User: The target is a bacterial EVE domain-containing protein: MGKTYWLLSSTEENFNATRKLEFSLQGVDTHQRRKAVRMAEEDRMIFYISDRKAFAASTTLISNHFEDHDRIWKTHREAEDFPHRVKMRADVVVQEEKWVDAMQIGPRLEYVRKWPPEMWPLALVGMLHIIPQRDFTMLEQELKRANIDKPARRRGRGRRGRRGRRNRGGEPAARVDPPGSALLTAQVLDDRASPTESPSR

The starting binder is: GERELRRFIRRLRRKYGEDAEEALAKYIKKAFEEAGDDDDDDDDDDEELDESLLKEAKRLLRRFKRLLFRVVRRILRVRGRR

Predicted structure:
């Protein structure tokens, strides 16, 4: 009962930086200092990839928190170098094409329960979160299930009963990212709403 | 409604520049968490938020919740990063 279960929200680029280190080290930004100094050996961590909306890995912390300033991860503020560090070992690492879709499992997390269903990603804004053990356990079980589909089951050959995921790869909705992302930013941040009805729609 | 939201976003732009959309998400998250009965300080970030802006975010959340979430949801869908 003394272990803390962490969720780390990372961009894909920074997740890849951690993966290149074979998950031996993770940095956490300065805004998380009070939480980050509590990271301790034997705590557990789940990796959420925020720009892919996916869960990708779990680790075990093998050190307490320490500070270091070697610049490893990409930041968009020059003064930020993710100085709050912890050493880790990987427990479950899932290949990219098998990452667990956060849009499917996220609404089931106890951590996001109070949020409206369409707004639960706001709960994961920020780099470091403390989540309930039951959420961590559920997430890691899903990572293990995704991982198992890949390797050892081929030794027995024969039954391949897990192909339903292919059915989702074809929907064109993935291309419906708002085409006006830059336009939306300008329109929303501009004080001038369009006064005319949208004639050329 | 939209007038108040646009004014709030302009205040965020003045303080945070190109980070204003990220800041919007942070203020709305904090305002929503503090509106709940269970305020879990152990999970709070250390980022110092402007108290005046946070009070305005809370007011917008109470008065214009659907509009505010619609805007934030579009921002989150586009960004999904950093």
């Amino acid at each position: 009962m003394g272990k803390t279960y962490w969720l780390l929200s990372s961009t894909e680029e920074n997740f890849n930086a951690t993966r290149k280190l074979e998950f031996s080290l993770q940095g956490v930004d300065t805004h998380q200092r009070r939480k980050a100094v509590r990271m301790a050996e034997e705590d557990r961590m789940i990796f959420y990839i925020s720009d892919r909306k996916a869960f990708a890995a779990s680790t075990t912390l093998i050190s307490n928190h320490f500070e270091d300033h070697d610049r490893i991860w990409k930041t968009h503020r020059e003064a930020e170098d993710f100085p709050h560090r912890v050493k880790m070992r990987a427990d479950v690492v899932v290949q990219e094409e098998k990452w667990v879709d956060a849009m499917q499992i996220g609404p089931r997390l106890e951590y996001v329960r109070k949020w409206p269903p369409e707004m639960w990603p706001l709960a994961l804004v920020g780099m470091l979160h403390i989540i309930p053990q039951r959420d961590f356990t559920m997430l890691e079980q899903e990572l293990k299930r995704a991982n198992i589909d890949k390797p050892a089951r081929r030794r027995g050959r024969g039954r391949r009963g897990r192909r339903g995921r292919r059915n989702r790869g074809g929907e064109p909705a993935a291309r419906v990212d708002p085409p006006g992302s830059a336009l939306l930013t300008a329109q929303v941040l501009d004080d001038r709403a369009s006064p005319t009805e949208s004639p050329s729609r | 409604g939209e007038r108040e939201l646009r004014r709030f976003i302009r205040r965020l732009r003045r303080k945070y520049g190109e980070d204003a959309e990220e800041a919007l998400a942070k203020y709305i998250k904090k305002a929503f968490e503090e509106a709940g009965d269970d305020d879990d300080d152990d999970d709070d970030d250390d980022e110092e938020l402007d108290e005046s802006l946070l009070k305005e975010a809370k007011r917008l959340l109470r008065r214009f919740k659907r509009l505010l979430f619609r805007v934030v949801r579009r921002i989150l869908r586009v960004r999904g990063r950093r």

Reply: Every structure and binding outcome here is computed, not measured.

User: The first step makes D43L, D45L and R81H in the binder. Loop residues Asp43 and Asp45 both salt-bridge target Lys35, and Arg81 grazes target Asp51. Is this predicted to be harmful or helpful?

Reply: Harmful, apparently. The binder shifts, Leu45 rests against target Arg34, Leu43 only grazes it, and His81 has no steady partner. Leucines probably cannot replace the loop's polar bonds.

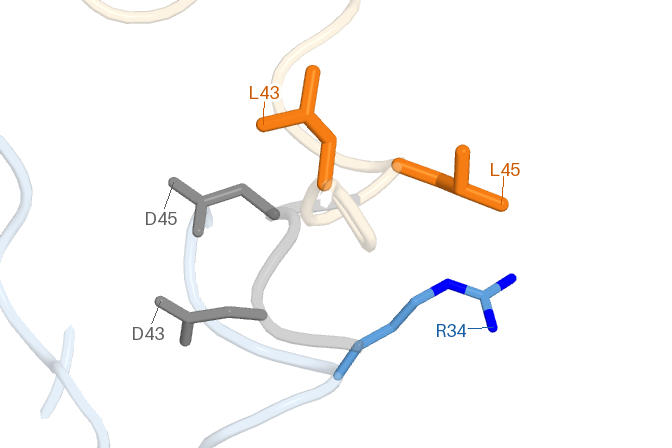
D43L and D45L near target Arg34, with the old binder overlaid on the new pose, old side chains gray, new ones orange and target residues blue. In every panel, a dashed line is a polar contact in that particular model; only those that persist from model to model count as bonds in the text.

User: Binder Phe32 in helix 2 lies against target Lys114, Trp115 and Pro116, Phe69 in helix 4 meets target Met119, and Asp50 has no steady partner. Do F32Y, D50E and F69G weaken binding?

Reply: Yes, predicted binding drops sharply. Tyr32 adds a hydrogen bond to target Lys114's backbone and Glu50 stays free, but Gly69 hardly reaches Met119. Glycine removes hydrophobic packing and may loosen the helix.

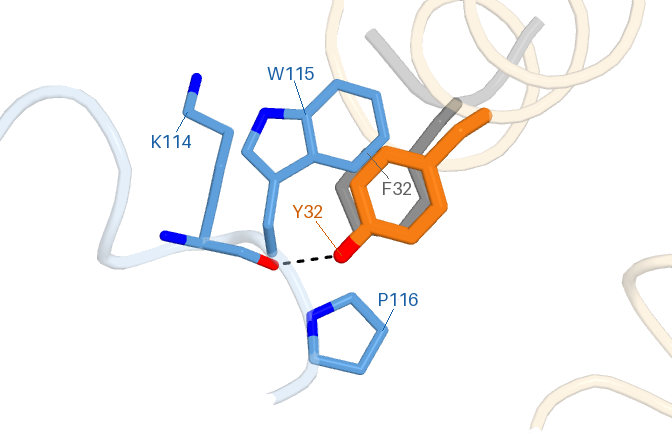
F32Y beside target Lys114, Trp115 and Pro116.

User: Binder Lys29 in helix 2 packs against target Trp115, Leu122, Ala123 and Val125, hydrogen-bonding to the backbones of the last two. Glu47 touches target His31, and Arg74 is free. Would a K29A, E47D, R74K variant beat the parent sequence?

Reply: Probably not; it is predicted to fall far short, with no reliable pose. The other edits are conservative, so I suspect the loss of lysine's long chain and amine.

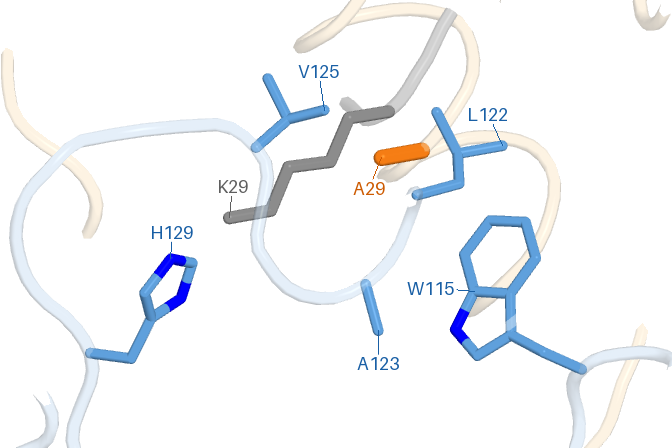
K29A among target Trp115, Leu122, Ala123 and Val125.

User: K29E, F32Y and R81Y alter the binder's two residues on target Trp115 and its light touch on target Asp51. Describe the change in predicted affinity.

Reply: It falls steeply, and again no convincing pose emerges. Glutamate cannot donate hydrogen bonds to backbone carbonyls as lysine can, which may explain it.

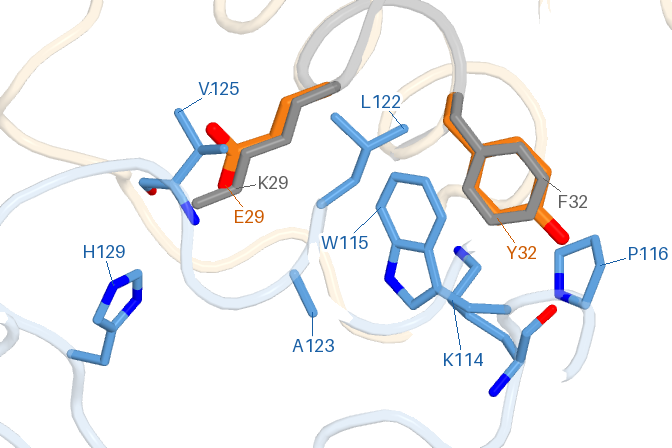
K29E and F32Y overlaid on the earlier pose, near target Trp115 and Val125.

User: Binder Asp44 brushes target Lys35, while Asp45 bonds to it and to target Gln32. True or false: D44E with D45S would cost some binding.

Reply: True, predicted binding is lost. Glu44 makes only glancing contacts, and Ser45 hydrogen-bonds to target His31's backbone. That may not repay the lost salt bridge and binder Asp43's separation from target Tyr111.

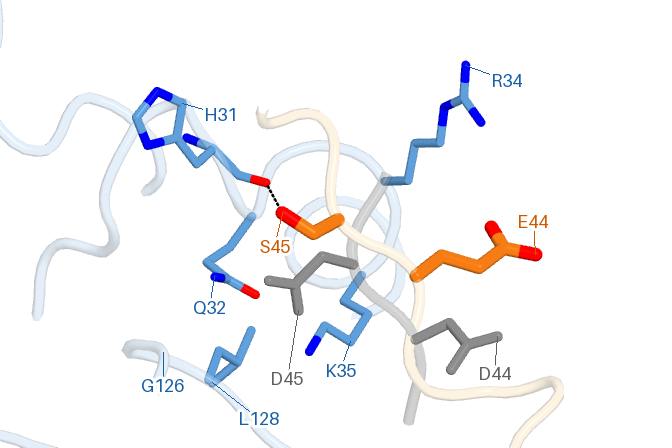
D44E and D45S near target His31, Gln32 and Lys35.

User: Binder Asp43 holds target Lys35, Tyr111 and Ile130, and Val78 in helix 4 touches target Pro178. Are D43G and V78G harmful or helpful?

Reply: Harmful, the prediction suggests. Neither glycine keeps a steady contact, and the pose moves. Removing both side chains probably costs anchoring and adds flexibility.

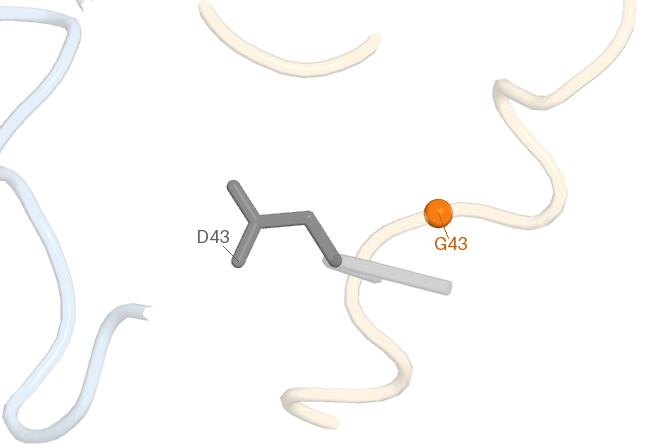
D43G with the old binder overlaid on the new pose, and no target residue near enough to draw.

User: Do F32Y, D43N and D45S weaken binding? The old residues contact target Trp115, Tyr111 and Gln32, respectively.

Reply: No, they are predicted to strengthen it, and this becomes the parent sequence. Tyr32 and Ser45 hydrogen-bond to the backbones of target Lys114 and His31. Asn43 packs against target Tyr111 and Ile130, keeping backbone bonds with Lys35 and Ile130. A neutral amide may suit that partly hydrophobic spot. F32Y and D45S also appear in weaker variants, so Asn43 or the combination may be responsible.

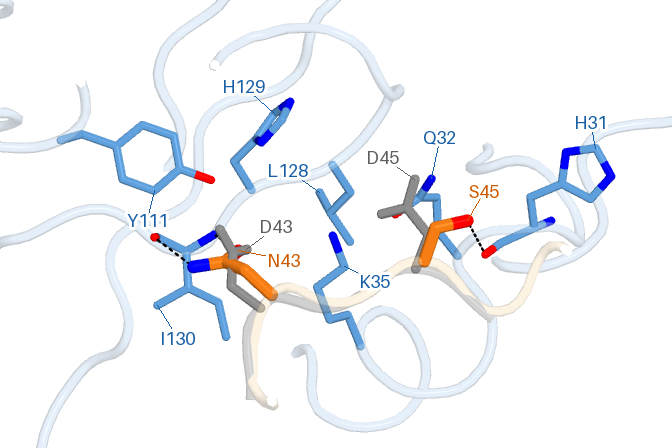
D43N and D45S near target His31, Lys35, Tyr111 and Ile130.

User: Binder Asp46 in the loop bonds to the backbones of target His31, Arg33 and Arg34 and salt-bridges Arg34. Leu76 in helix 4 sits on target Pro121 and Leu122. Would D46Y with L76F beat the parent sequence?

Reply: Probably not; predicted binding is much weaker. Phe76 still packs there, but Tyr46 merely leans on Arg34. Losing the aspartate's bonds likely unseats the loop.

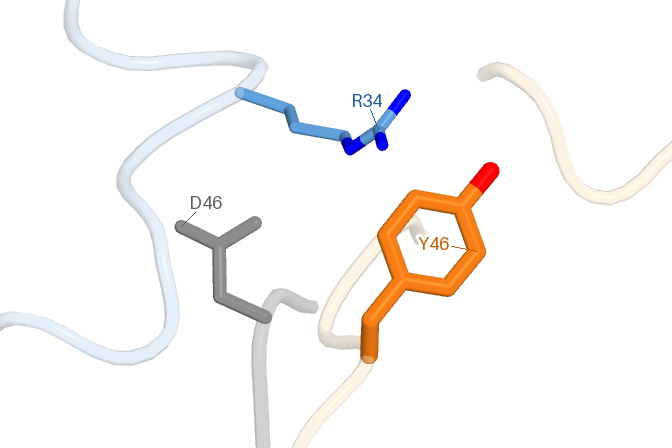
D46Y near target Arg34, with the old binder overlaid on the new pose.

User: Binder Glu2 in helix 1 has no steady contact, and Ala25 in helix 2 scarcely reaches target Leu122 and Val125. How does predicted affinity change with E2A and A25Q?

Reply: It rises, and both edits join the parent sequence. Gln25 packs against Leu122 and Val125, while Ala2 only brushes target Leu189. The longer glutamine plausibly fills a gap, though neither edit is tested alone.

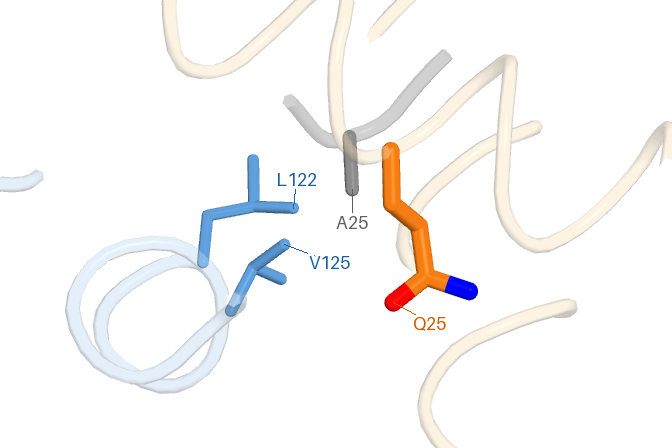
A25Q beside target Leu122 and Val125.

User: Binder Glu33 grazes target Trp115, Asp44 grazes target Arg34 and Lys35, and Leu76 rests on target Pro121 and Leu122. True or false: E33L, D44E and L76M would cost binding.

Reply: False; predicted binding is retained at about the same level, and the parent sequence stays. Met76 preserves leucine's contacts, and Glu44 remains peripheral. Leu33 gains packing on target Lys114 and Trp115, without evident benefit.

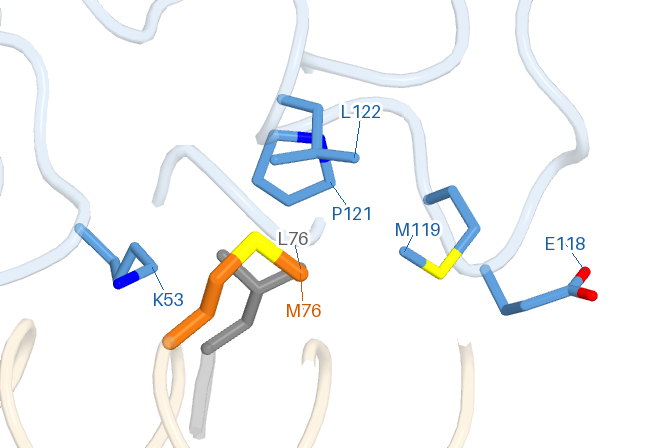
L76M near target Lys53, Pro121 and Leu122.

User: Binder Lys29 bonds to the backbones of target Ala123 and Val125, Asn43 nestles against target Tyr111 and Ile130, and Arg63 in helix 3 is free. Are K29V, N43M and R63F harmful or helpful?

Reply: Very harmful, by the prediction. Val29 packs against target Trp115, Leu122 and Val125 without hydrogen bonds, and neither Met43 nor Phe63 finds a steady partner. Hydrophobic side chains seem unable to replace these polar anchors.

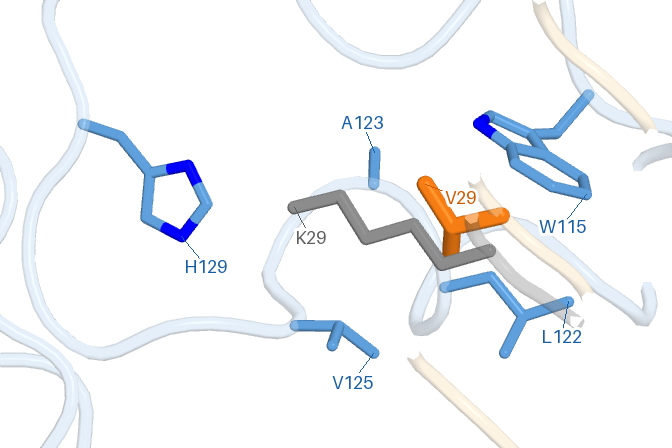
K29V among target Trp115, Leu122, Ala123 and Val125.

User: In helix 2, binder Ala20 and Glu22 skim target Leu184 and His76, respectively. Loop residue Asp38 salt-bridges target Lys114. Do A20V, E22Y and D38Y weaken binding?

Reply: Yes, predicted binding weakens greatly. Val20 loses contact, Tyr22 reaches target Asp29 and His31, and Tyr38 moves onto target Trp115. The lost salt bridge may matter, but the contacts don't fully explain so large a drop.

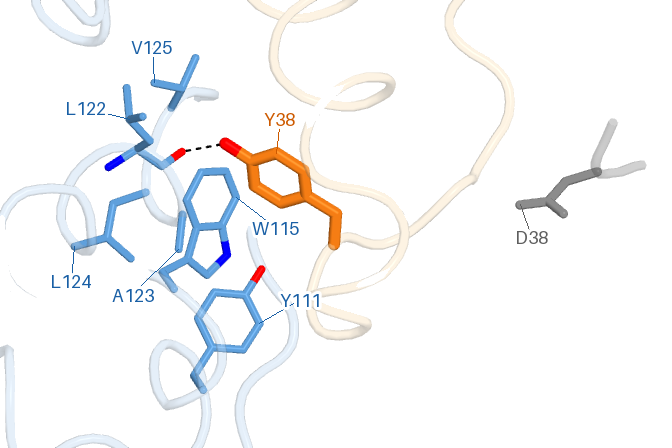
D38Y near target Trp115, with the old binder overlaid on the new pose.

User: Binder Ala23 in helix 2 has no steady partner, and Leu76 covers target Pro121 and Leu122. Would A23M with L76M outdo the parent sequence?

Reply: Probably not; they are predicted to be even, so neither edit is kept. Met23 stays free, and Met76 adds contact with target Met119. This hydrophobic patch seems to accept either leucine or methionine.

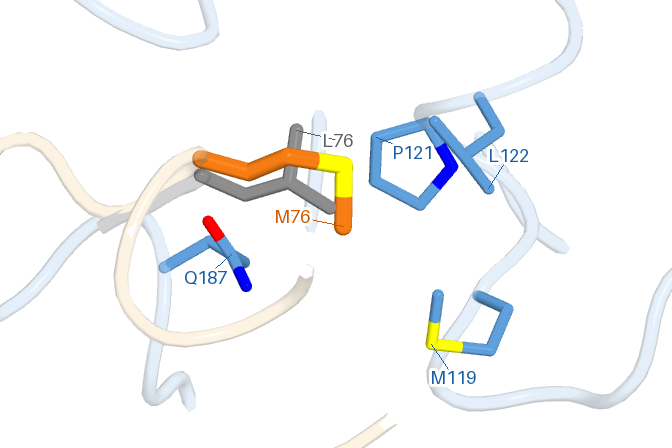
L76M near target Met119, Pro121 and Leu122, with the old binder overlaid on the new pose.

User: Binder Asp19 hydrogen-bonds to target His76, Glu21 touches target Gly180, and Arg73 in helix 4 salt-bridges target Glu118. Describe predicted affinity after D19S, E21L and R73H.

Reply: It falls. Ser19 lets go, Leu21 moves to target Ser181, and His73 touches Glu118 without a salt bridge. The missing polar bonds are a likely cause.

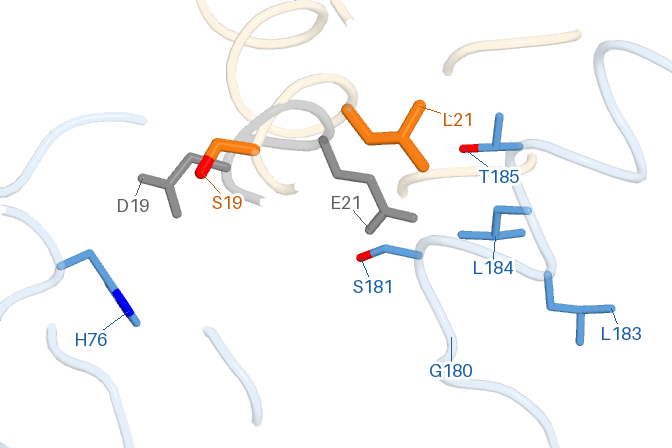
D19S and E21L near target His76, Gly180 and Ser181.

User: Binder Asn43 lies against target Tyr111 and Ile130, while Arg79 and Gly80, ending helix 4, brush target Asp51. True or false: N43D, R79I and G80S would cost binding.

Reply: True, much of the predicted binding is lost. Asp43 only grazes target Lys35, Ile79 packs against Asp51, and Ser80 skims target Lys53. This fits a preference for asparagine at 43, though aspartate binds there in the starting model, so the other edits may contribute.

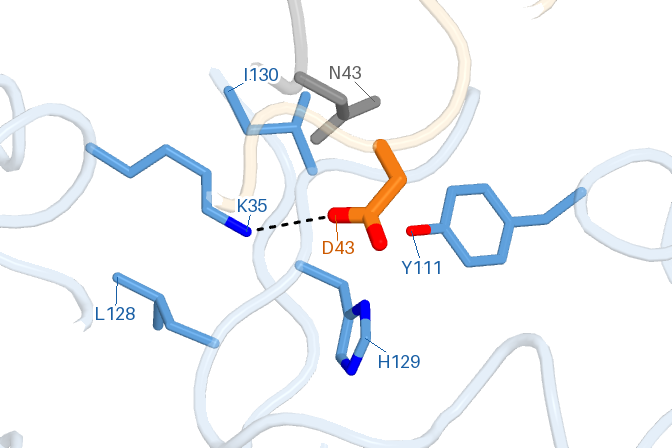
N43D near target Lys35, Tyr111 and Ile130.

User: Binder Asp44 lightly touches target Arg34 and Lys35, and Asp46 grips target His31, Arg33 and Arg34. Are D44G and D46F harmful or helpful?

Reply: Severely harmful, the prediction indicates. Gly44 loses contact, and Phe46 relocates to target Val125 and Gly126. As with tyrosine, a ring apparently cannot replace aspartate's bonds.

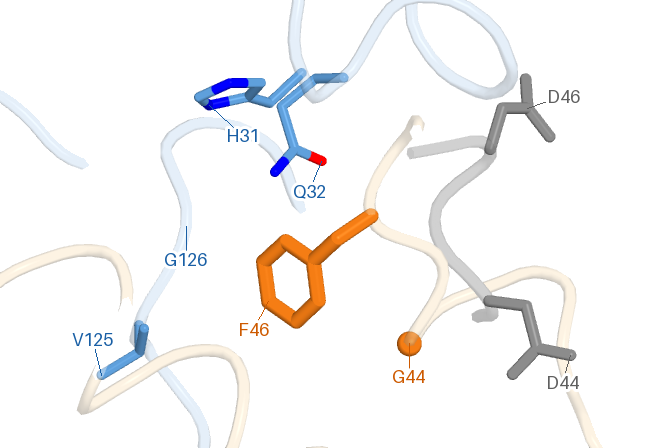
D44G and D46F near target His31, Val125 and Gly126, with the old binder overlaid on the new pose.

User: Which design comes out best?

Reply: The one carrying E2A, A25Q, F32Y, D43N and D45S, which has a confidently modelled interface and better predicted binding than the start: GARELRRFIRRLRRKYGEDAEEALQKYIKKAYEEAGDDDDDDNDSDEELDESLLKEAKRLLRRFKRLLFRVVRRILRVRGRR

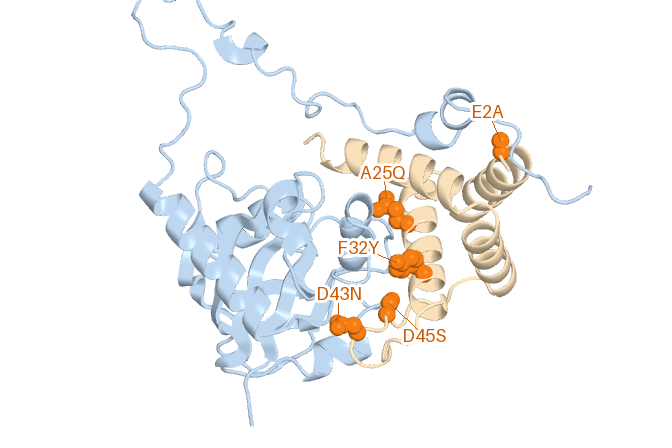
The final complex, with the target pale blue, the binder pale orange and the changed side chains as orange spheres.

User: What does this target want from a binder?

Reply: Edits come in groups, so individual roles are inferred. In helix 2, the predictions favor Lys29 bonding to the backbone of target Ala123 and Val125, an aromatic residue at 32 against target Trp115 and Pro116, and glutamine's reach at 25.

In the loop, they favor small polar side chains: Asn43 against target Tyr111 and Ile130, Ser45 at target His31, and Asp46 at target Arg34. Helix 4 supplies hydrophobic packing, with Phe69 on target Met119 and leucine or methionine at 76 on target Pro121 and Leu122. The salt bridges from binder Asp38 to target Lys114 and binder Arg73 to target Glu118 also look worth keeping.

The predictions argue against replacing Lys29, putting hydrophobic or aromatic residues in place of the loop's polar anchors, and cutting contacting side chains back to glycine.